Designing an antibody Fv against a DUF6876 domain-containing protein

Our target is a DUF6876 domain-containing protein: MKPKEEILDVLNNSVCTENYYKVSPIPGFPVITDGVLVLTEAADCYWLLDVIGSYQNNTKLDKNFQVWTLNVNTENNSAVIRGYNDTTLIVTQQIPCTDFPPEEVKLYLIDGVILLPSEY

We start from this Fv, its heavy (H:) and light (L:) chains each numbered sequentially: VH: QVQLVQSGAEVKKPGSSVKVSCKASGYIFNFDYIEWVRQAPGQGLEWMGIISWFSGLTDYNQRFKGRVTITADESTSTAYMELSSLRSEDTAVYYCARVSYLYGKYDILWGQGTLVTVSS VL: DIVMTQTPLSLSVTPGQPASISCRSSQSLVDNGGLTFLHWYLQKPGQSPQLLIYEGSNRHSGVPDRFSGSGSGTDFTLKISRVEAEDVGVYYCMQDKASPATFGQGTKLEIK

Every structure and binding outcome here is a computer prediction, not a measurement.

We begin with H:S52T/H:F54Y/L:L35Y. In CDR-H2, H:S52 hydrogen-bonds to D50 and H:F54 rests on W47 (residues without a prefix are the target's). In CDR-L1, L:L35 lies against K22 and V31. With these substitutions, predicted binding drops sharply. No reliable complex emerges, so we cannot see which change is responsible, and the starting Fv remains our working design.

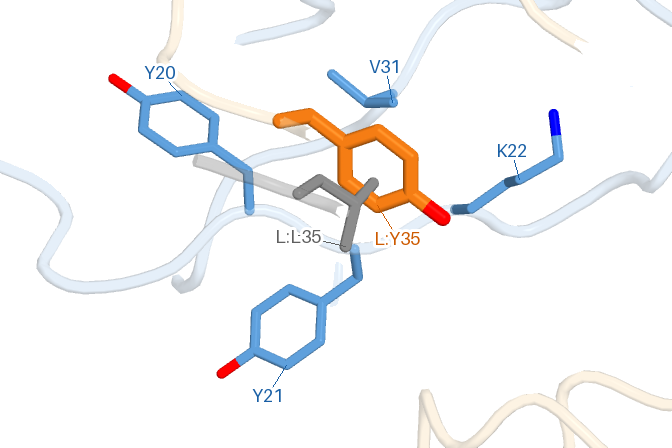
L:L35Y beside target Y20, Y21, K22 and V31, with the old side chain gray, the new one orange and target residues blue. The close-ups each come from a single predicted structure, whose polar contacts are dashed; some don't hold up in repeat predictions, and the text doesn't count them.

Next, H:F31V shrinks a CDR-H1 side chain that leans on Y46. The computed outcome for engagement of the target is essentially no change. Valine still reaches Y46, which suggests that this contact needs no aromatic ring. We keep the phenylalanine.

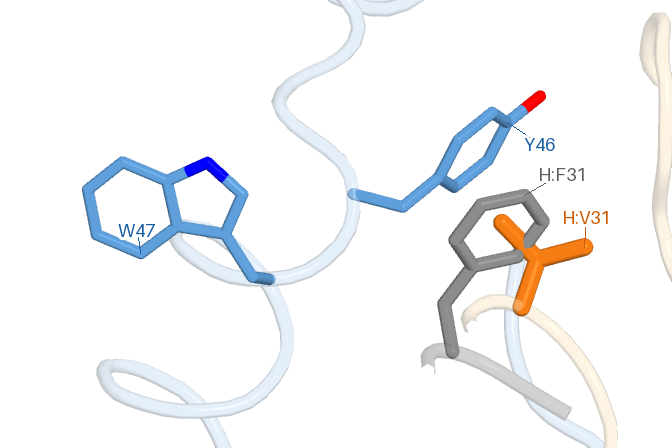
H:F31V beside target Y46 and W47.

Now take H:F54Y/H:L57G/L:F37Y. H:F54 touches W47, its CDR-H2 neighbor H:L57 covers I26 and S54, and L:F37 in CDR-L1 sits against K22. The combination is predicted to be about neutral for binding, and it is not carried forward. Both tyrosines preserve the old packing, while glycine gives up the leucine's contacts. Those may matter little, or the tyrosines may offset their loss.

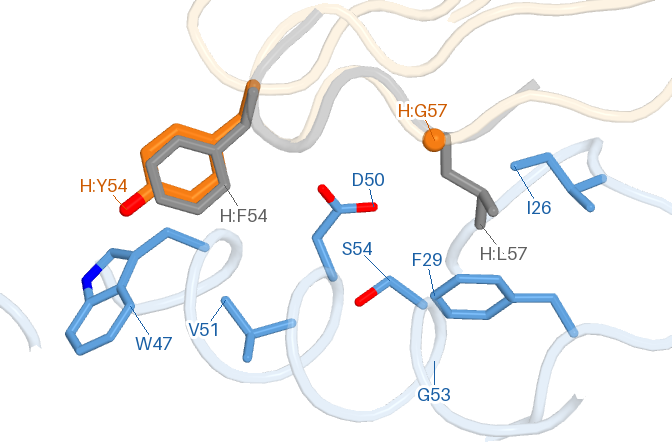
H:F54Y/H:L57G with target I26, W47, D50 and S54.

In H:I50Y/L:E55Y/L:D96E, the original CDR-H2 isoleucine contacts P25 and I26, the CDR-L2 glutamate grazes K22, and the CDR-L3 aspartate forms a salt bridge with that lysine. Placed in the working design, these substitutions shift modelled binding very unfavorably, and we drop them. The Fv has no dependable placement. Crowding near P25 or a disturbed salt bridge is plausible, but we cannot separate the two.

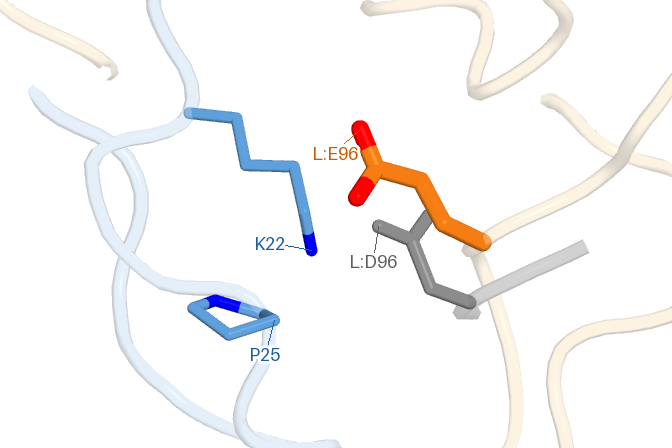
L:D96E beside target K22 and P25.

H:I50F/H:L57N/H:V99Y changes residues around the same target loop. H:I50 meets P25 and I26, H:L57 meets I26 and S54, and H:V99 in CDR-H3 meets P25. Predicted binding drops, so the variant is set aside. H:F50 retains only I26, H:N57 hydrogen-bonds to S54, and H:Y99 stays on P25. Some packing appears elsewhere, but H:Y33 loses its hydrogen bond to S24, and H:Y101 loses its bond to K22 and its packing against P25. The added rings may be displacing these tyrosines.

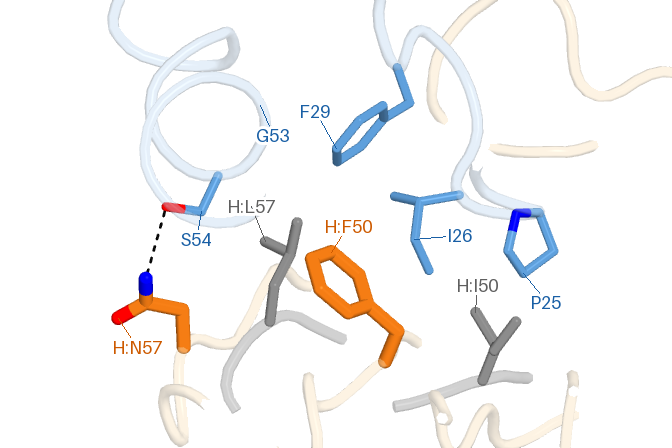
H:I50F/H:L57N with target P25, I26 and S54.

What about H:Y33R? This CDR-H1 tyrosine lies along S24, P25 and I26 and hydrogen-bonds to S24 and D50. The predicted outcome is a large loss of engagement, and the tyrosine stays. There is no trustworthy pose to inspect. Arginine could in principle pair with D50, but it probably cannot replace a rigid ring that both fits the loop and positions a hydroxyl.

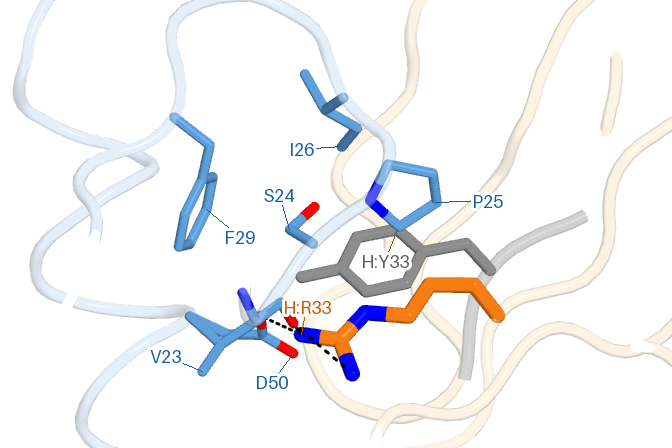
H:Y33R among target S24, P25, I26 and D50.

H:S52N puts an amide in place of the hydroxyl that bonds to D50. This is computed to be roughly neutral for binding. Asparagine only brushes Y46 and D50, while H:F54 comes off W47 and L:S99 comes off P27. The serine's hydrogen bond thus appears dispensable, although we retain it.

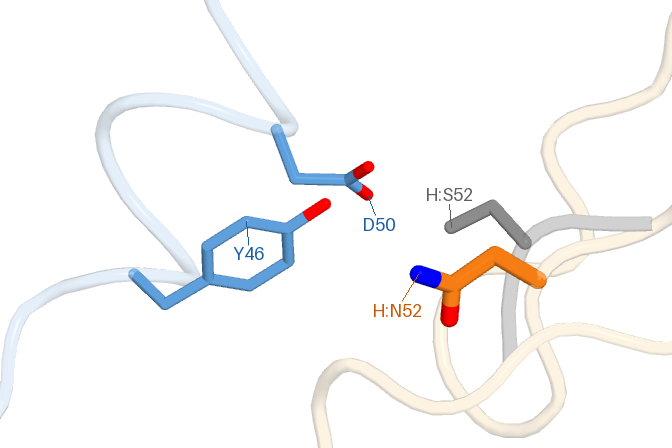
H:S52N beside target Y46 and D50.

Consider H:F54R/H:G104H/L:A101Y. H:F54 rests on W47, H:G104 in CDR-H3 skims Y21, L37, E41 and Y46, and L:A101 in CDR-L3 just reaches P27. In the working design, this set moves predicted binding steeply downward and is discarded. No convincing complex forms in the model. Perhaps the glycine and alanine occupy spaces too tight for rings, though neither is tested alone.

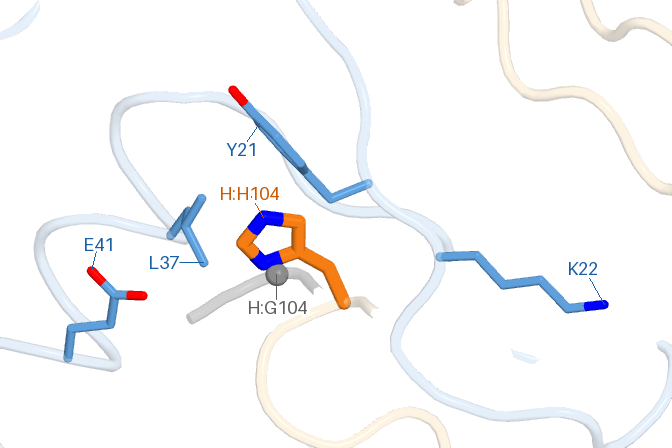
H:G104H with target Y21, K22, L37 and E41.

L:L35M exchanges the branched leucine against K22 and V31 for a longer, flexible side chain. Expected binding stays about level. Methionine contacts Y20, Y21 and V31, apparently trading one nonpolar fit for a comparable one. The leucine remains.

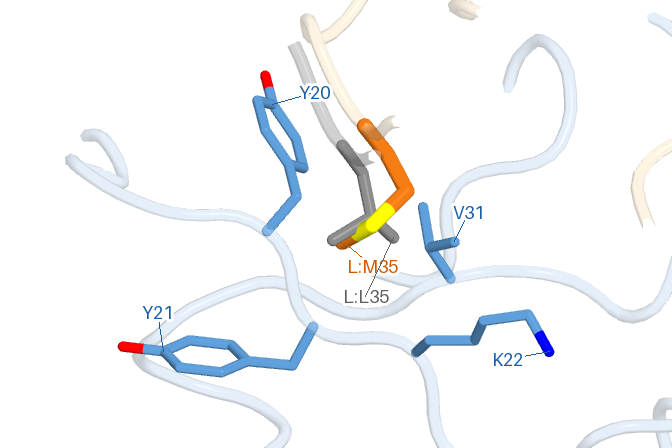
L:L35M beside target Y20, Y21, K22 and V31.

With H:F54R/H:L57N/L:F37W, we replace the ring on W47, the leucine on I26 and S54, and the ring on K22. The modelled result is a loss of engagement, so we leave this variant behind. Yet arginine keeps W47 and adds a salt bridge to D50, and tryptophan touches V31 as well as K22. Asparagine keeps S54 but loses I26. The new contacts may not repay the cost of burying polar groups, though the cause is unresolved.

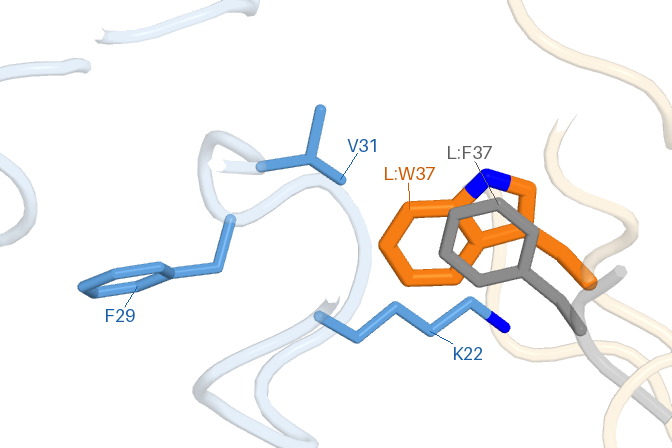
L:F37W with target K22, F29 and V31.

Next comes H:F31D/L:F37Q/L:A98W. The phenylalanines touch Y46 and K22 respectively, and the CDR-L3 alanine grazes P27. Together the substitutions are predicted to be close to neutral, and none is kept. Aspartate still meets Y46, glutamine lies against K22 and hydrogen-bonds to it, and tryptophan hardly engages P27. L:N32 also gains a bond to the backbone of D111. These positions seem tolerant, unless gains and losses are cancelling.

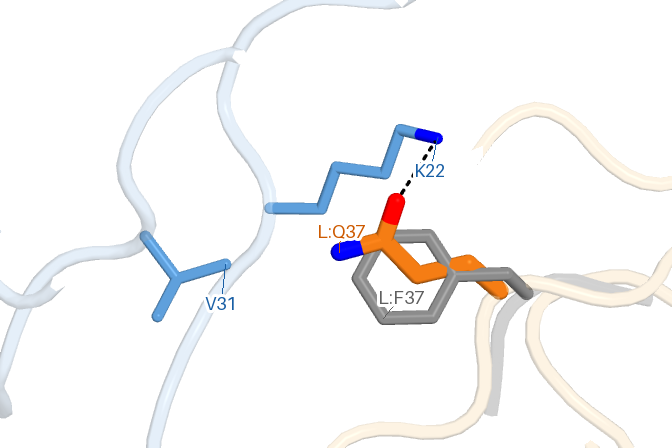
L:F37Q beside target K22 and V31.

In H:N30D/H:V99D/L:F37Y, the original CDR-H1 asparagine has no persistent target contact, the valine touches P25, and the phenylalanine touches K22. Introducing the set shifts predicted binding favorably, and it becomes our working design. H:D30 still has no regular partner, H:D99 remains on P25, and L:Y37 remains on K22, so these contacts do not explain the gain. Extra negative charge might suit the region around K22. L:F37Y also appeared in a neutral variant, and no single substitution can take the credit.

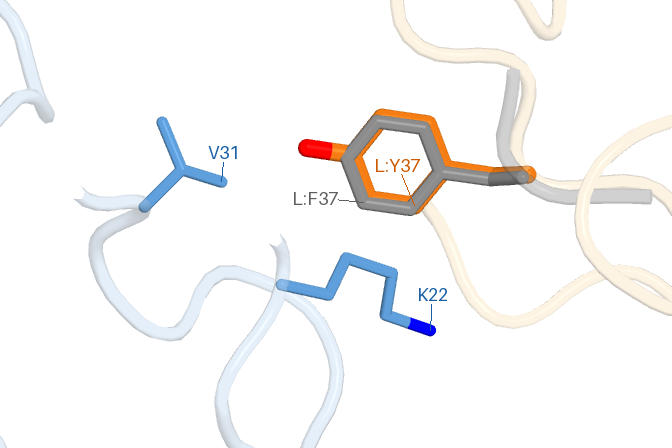
L:F37Y beside target K22 and V31.

From there we try H:F54Y/H:Y101G/H:Y103G. H:F54 now touches V51 as well as W47. In CDR-H3, H:Y101 runs along K22 through P25 and hydrogen-bonds to K22, while H:Y103 rests on E41 and makes backbone hydrogen bonds with E41 and Y46. Computed binding falls, and we do not adopt the variant. H:Y54 contacts W47 and D50, but the glycines scarcely reach the target. Although H:L102 picks up Y46, light-chain packing against K22 and P27 is lost. Removing the tyrosines probably both strips away contact surface and loosens CDR-H3.

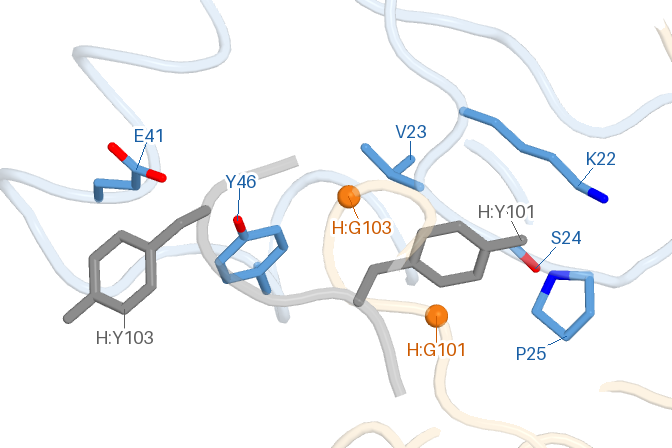
H:Y101G/H:Y103G with target K22, V23, P25, E41 and Y46.

H:S52G/H:F54L/L:E55K alters the serine bonded to D50, the ring on W47 and V51, and the glutamate that now lies against K22. The expected outcome is a severe loss of engagement, so the working design stands. None of the new residues holds a lasting contact. H:S55 also loses its hydrogen bonds to D50, and H:Y103 its backbone bond with Y46. CDR-H2 may have slipped, and a lysine beside K22 may add repulsion.

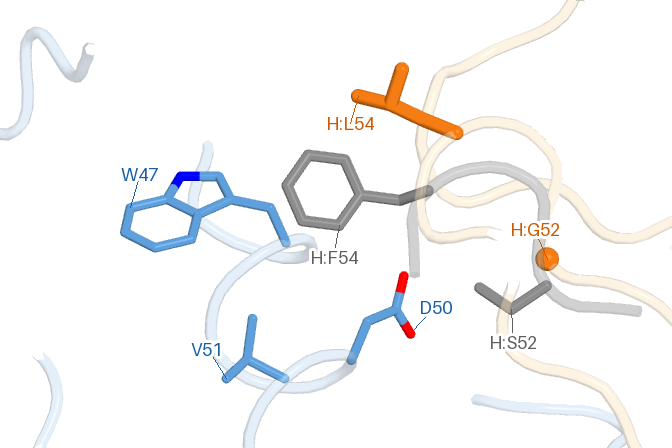
H:S52G/H:F54L with target W47, D50 and V51.

L:G33Q adds a side chain in CDR-L1, where glycine only brushes Y20. The substitution is predicted to be favorable for binding, and it joins the working design. Glutamine settles against Y20 and V113. Since it is the only change, we can credit it, and the likely reason is that it reaches surface that glycine leaves uncovered.

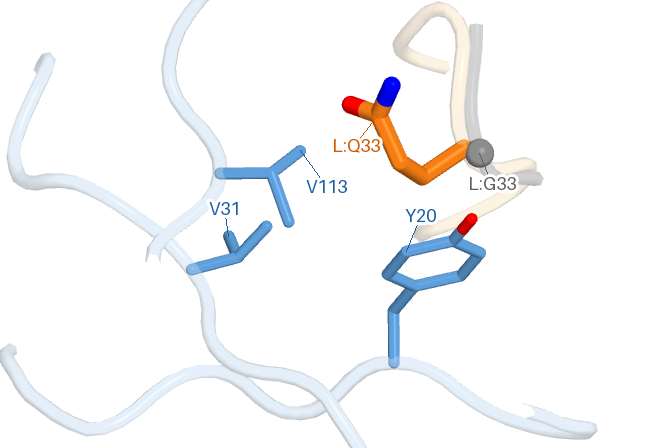
L:G33Q with target Y20, V31 and V113.

Now we take H:F54Y alone, adding a hydroxyl to the ring on W47 and V51. Placed in the working design, it leaves modelled binding about where it was. Tyrosine touches the same residues, so the hydroxyl seems to contribute little. We stay with phenylalanine.

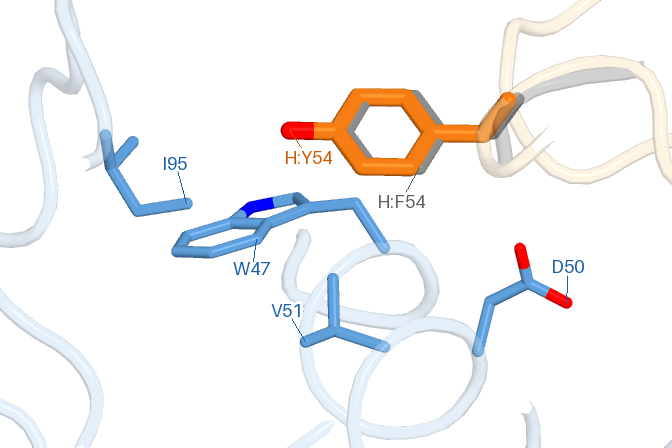
H:F54Y beside target W47, D50 and V51.

H:S52Y/H:S55Y/H:L102R replaces the CDR-H2 serines that hydrogen-bond to D50, along with a CDR-H3 leucine that skims E41 and Y46. Predicted binding drops a long way, and the variant is not retained. H:Y52 still bonds to D50, and H:R102 gains a salt bridge with D44 and packing against Y46. But H:Y55 trades the D50 bonds for contact with V51, and H:F54 loses both W47 and V51. The bulky rings probably spoil the close fit of CDR-H2.

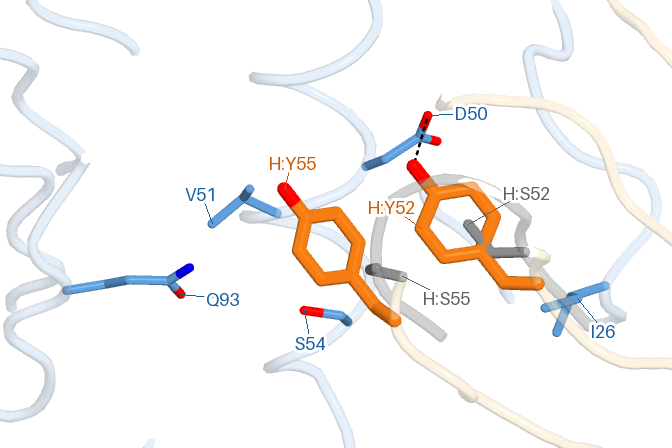
H:S52Y/H:S55Y with target I26, D50, V51 and S54.

The best design overall carries H:N30D/H:V99D/L:G33Q/L:F37Y, has a confidently modelled interface, and is predicted to bind far better than the starting Fv: VH: QVQLVQSGAEVKKPGSSVKVSCKASGYIFDFDYIEWVRQAPGQGLEWMGIISWFSGLTDYNQRFKGRVTITADESTSTAYMELSSLRSEDTAVYYCARDSYLYGKYDILWGQGTLVTVSS VL: DIVMTQTPLSLSVTPGQPASISCRSSQSLVDNQGLTYLHWYLQKPGQSPQLLIYEGSNRHSGVPDRFSGSGSGTDFTLKISRVEAEDVGVYYCMQDKASPATFGQGTKLEIK

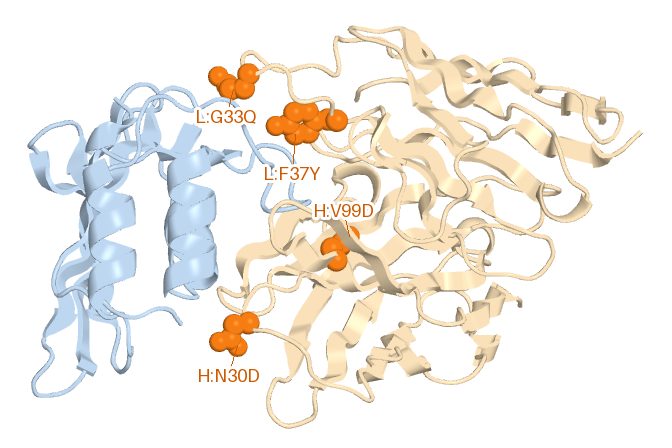
The final complex, with the target pale blue, the binder pale orange and side chains that differ from the start as orange spheres.

So what does this target want? The predictions favor tyrosines along its K22 to I26 stretch, most clearly H:Y33, which also reaches D50. H:Y101 on that loop and H:Y103 by E41 appear to matter too, although they were only changed together. Around K22, the favored design has acidic L:D96 and L:E55, with tyrosine at L:37. At the helix bearing D50, it has small polar side chains at H:52 and H:55, and phenylalanine or tyrosine serves at H:54 against W47 and V51. Aliphatic residues at H:50, H:57 and L:35 supply further packing.

The predicted gains come from glutamine at L:33, reaching Y20 and V113, and from H:N30D/H:V99D/L:F37Y as a set. The predictions argue against arginine at H:33. Less directly, because the substitutions came in groups, they disfavor rings at H:50, H:52, H:55, H:99 and H:104, glycines in place of the contacting CDR-H3 tyrosines, and positive charge beside K22. They favor preserving the existing fit while reaching for nearby surface.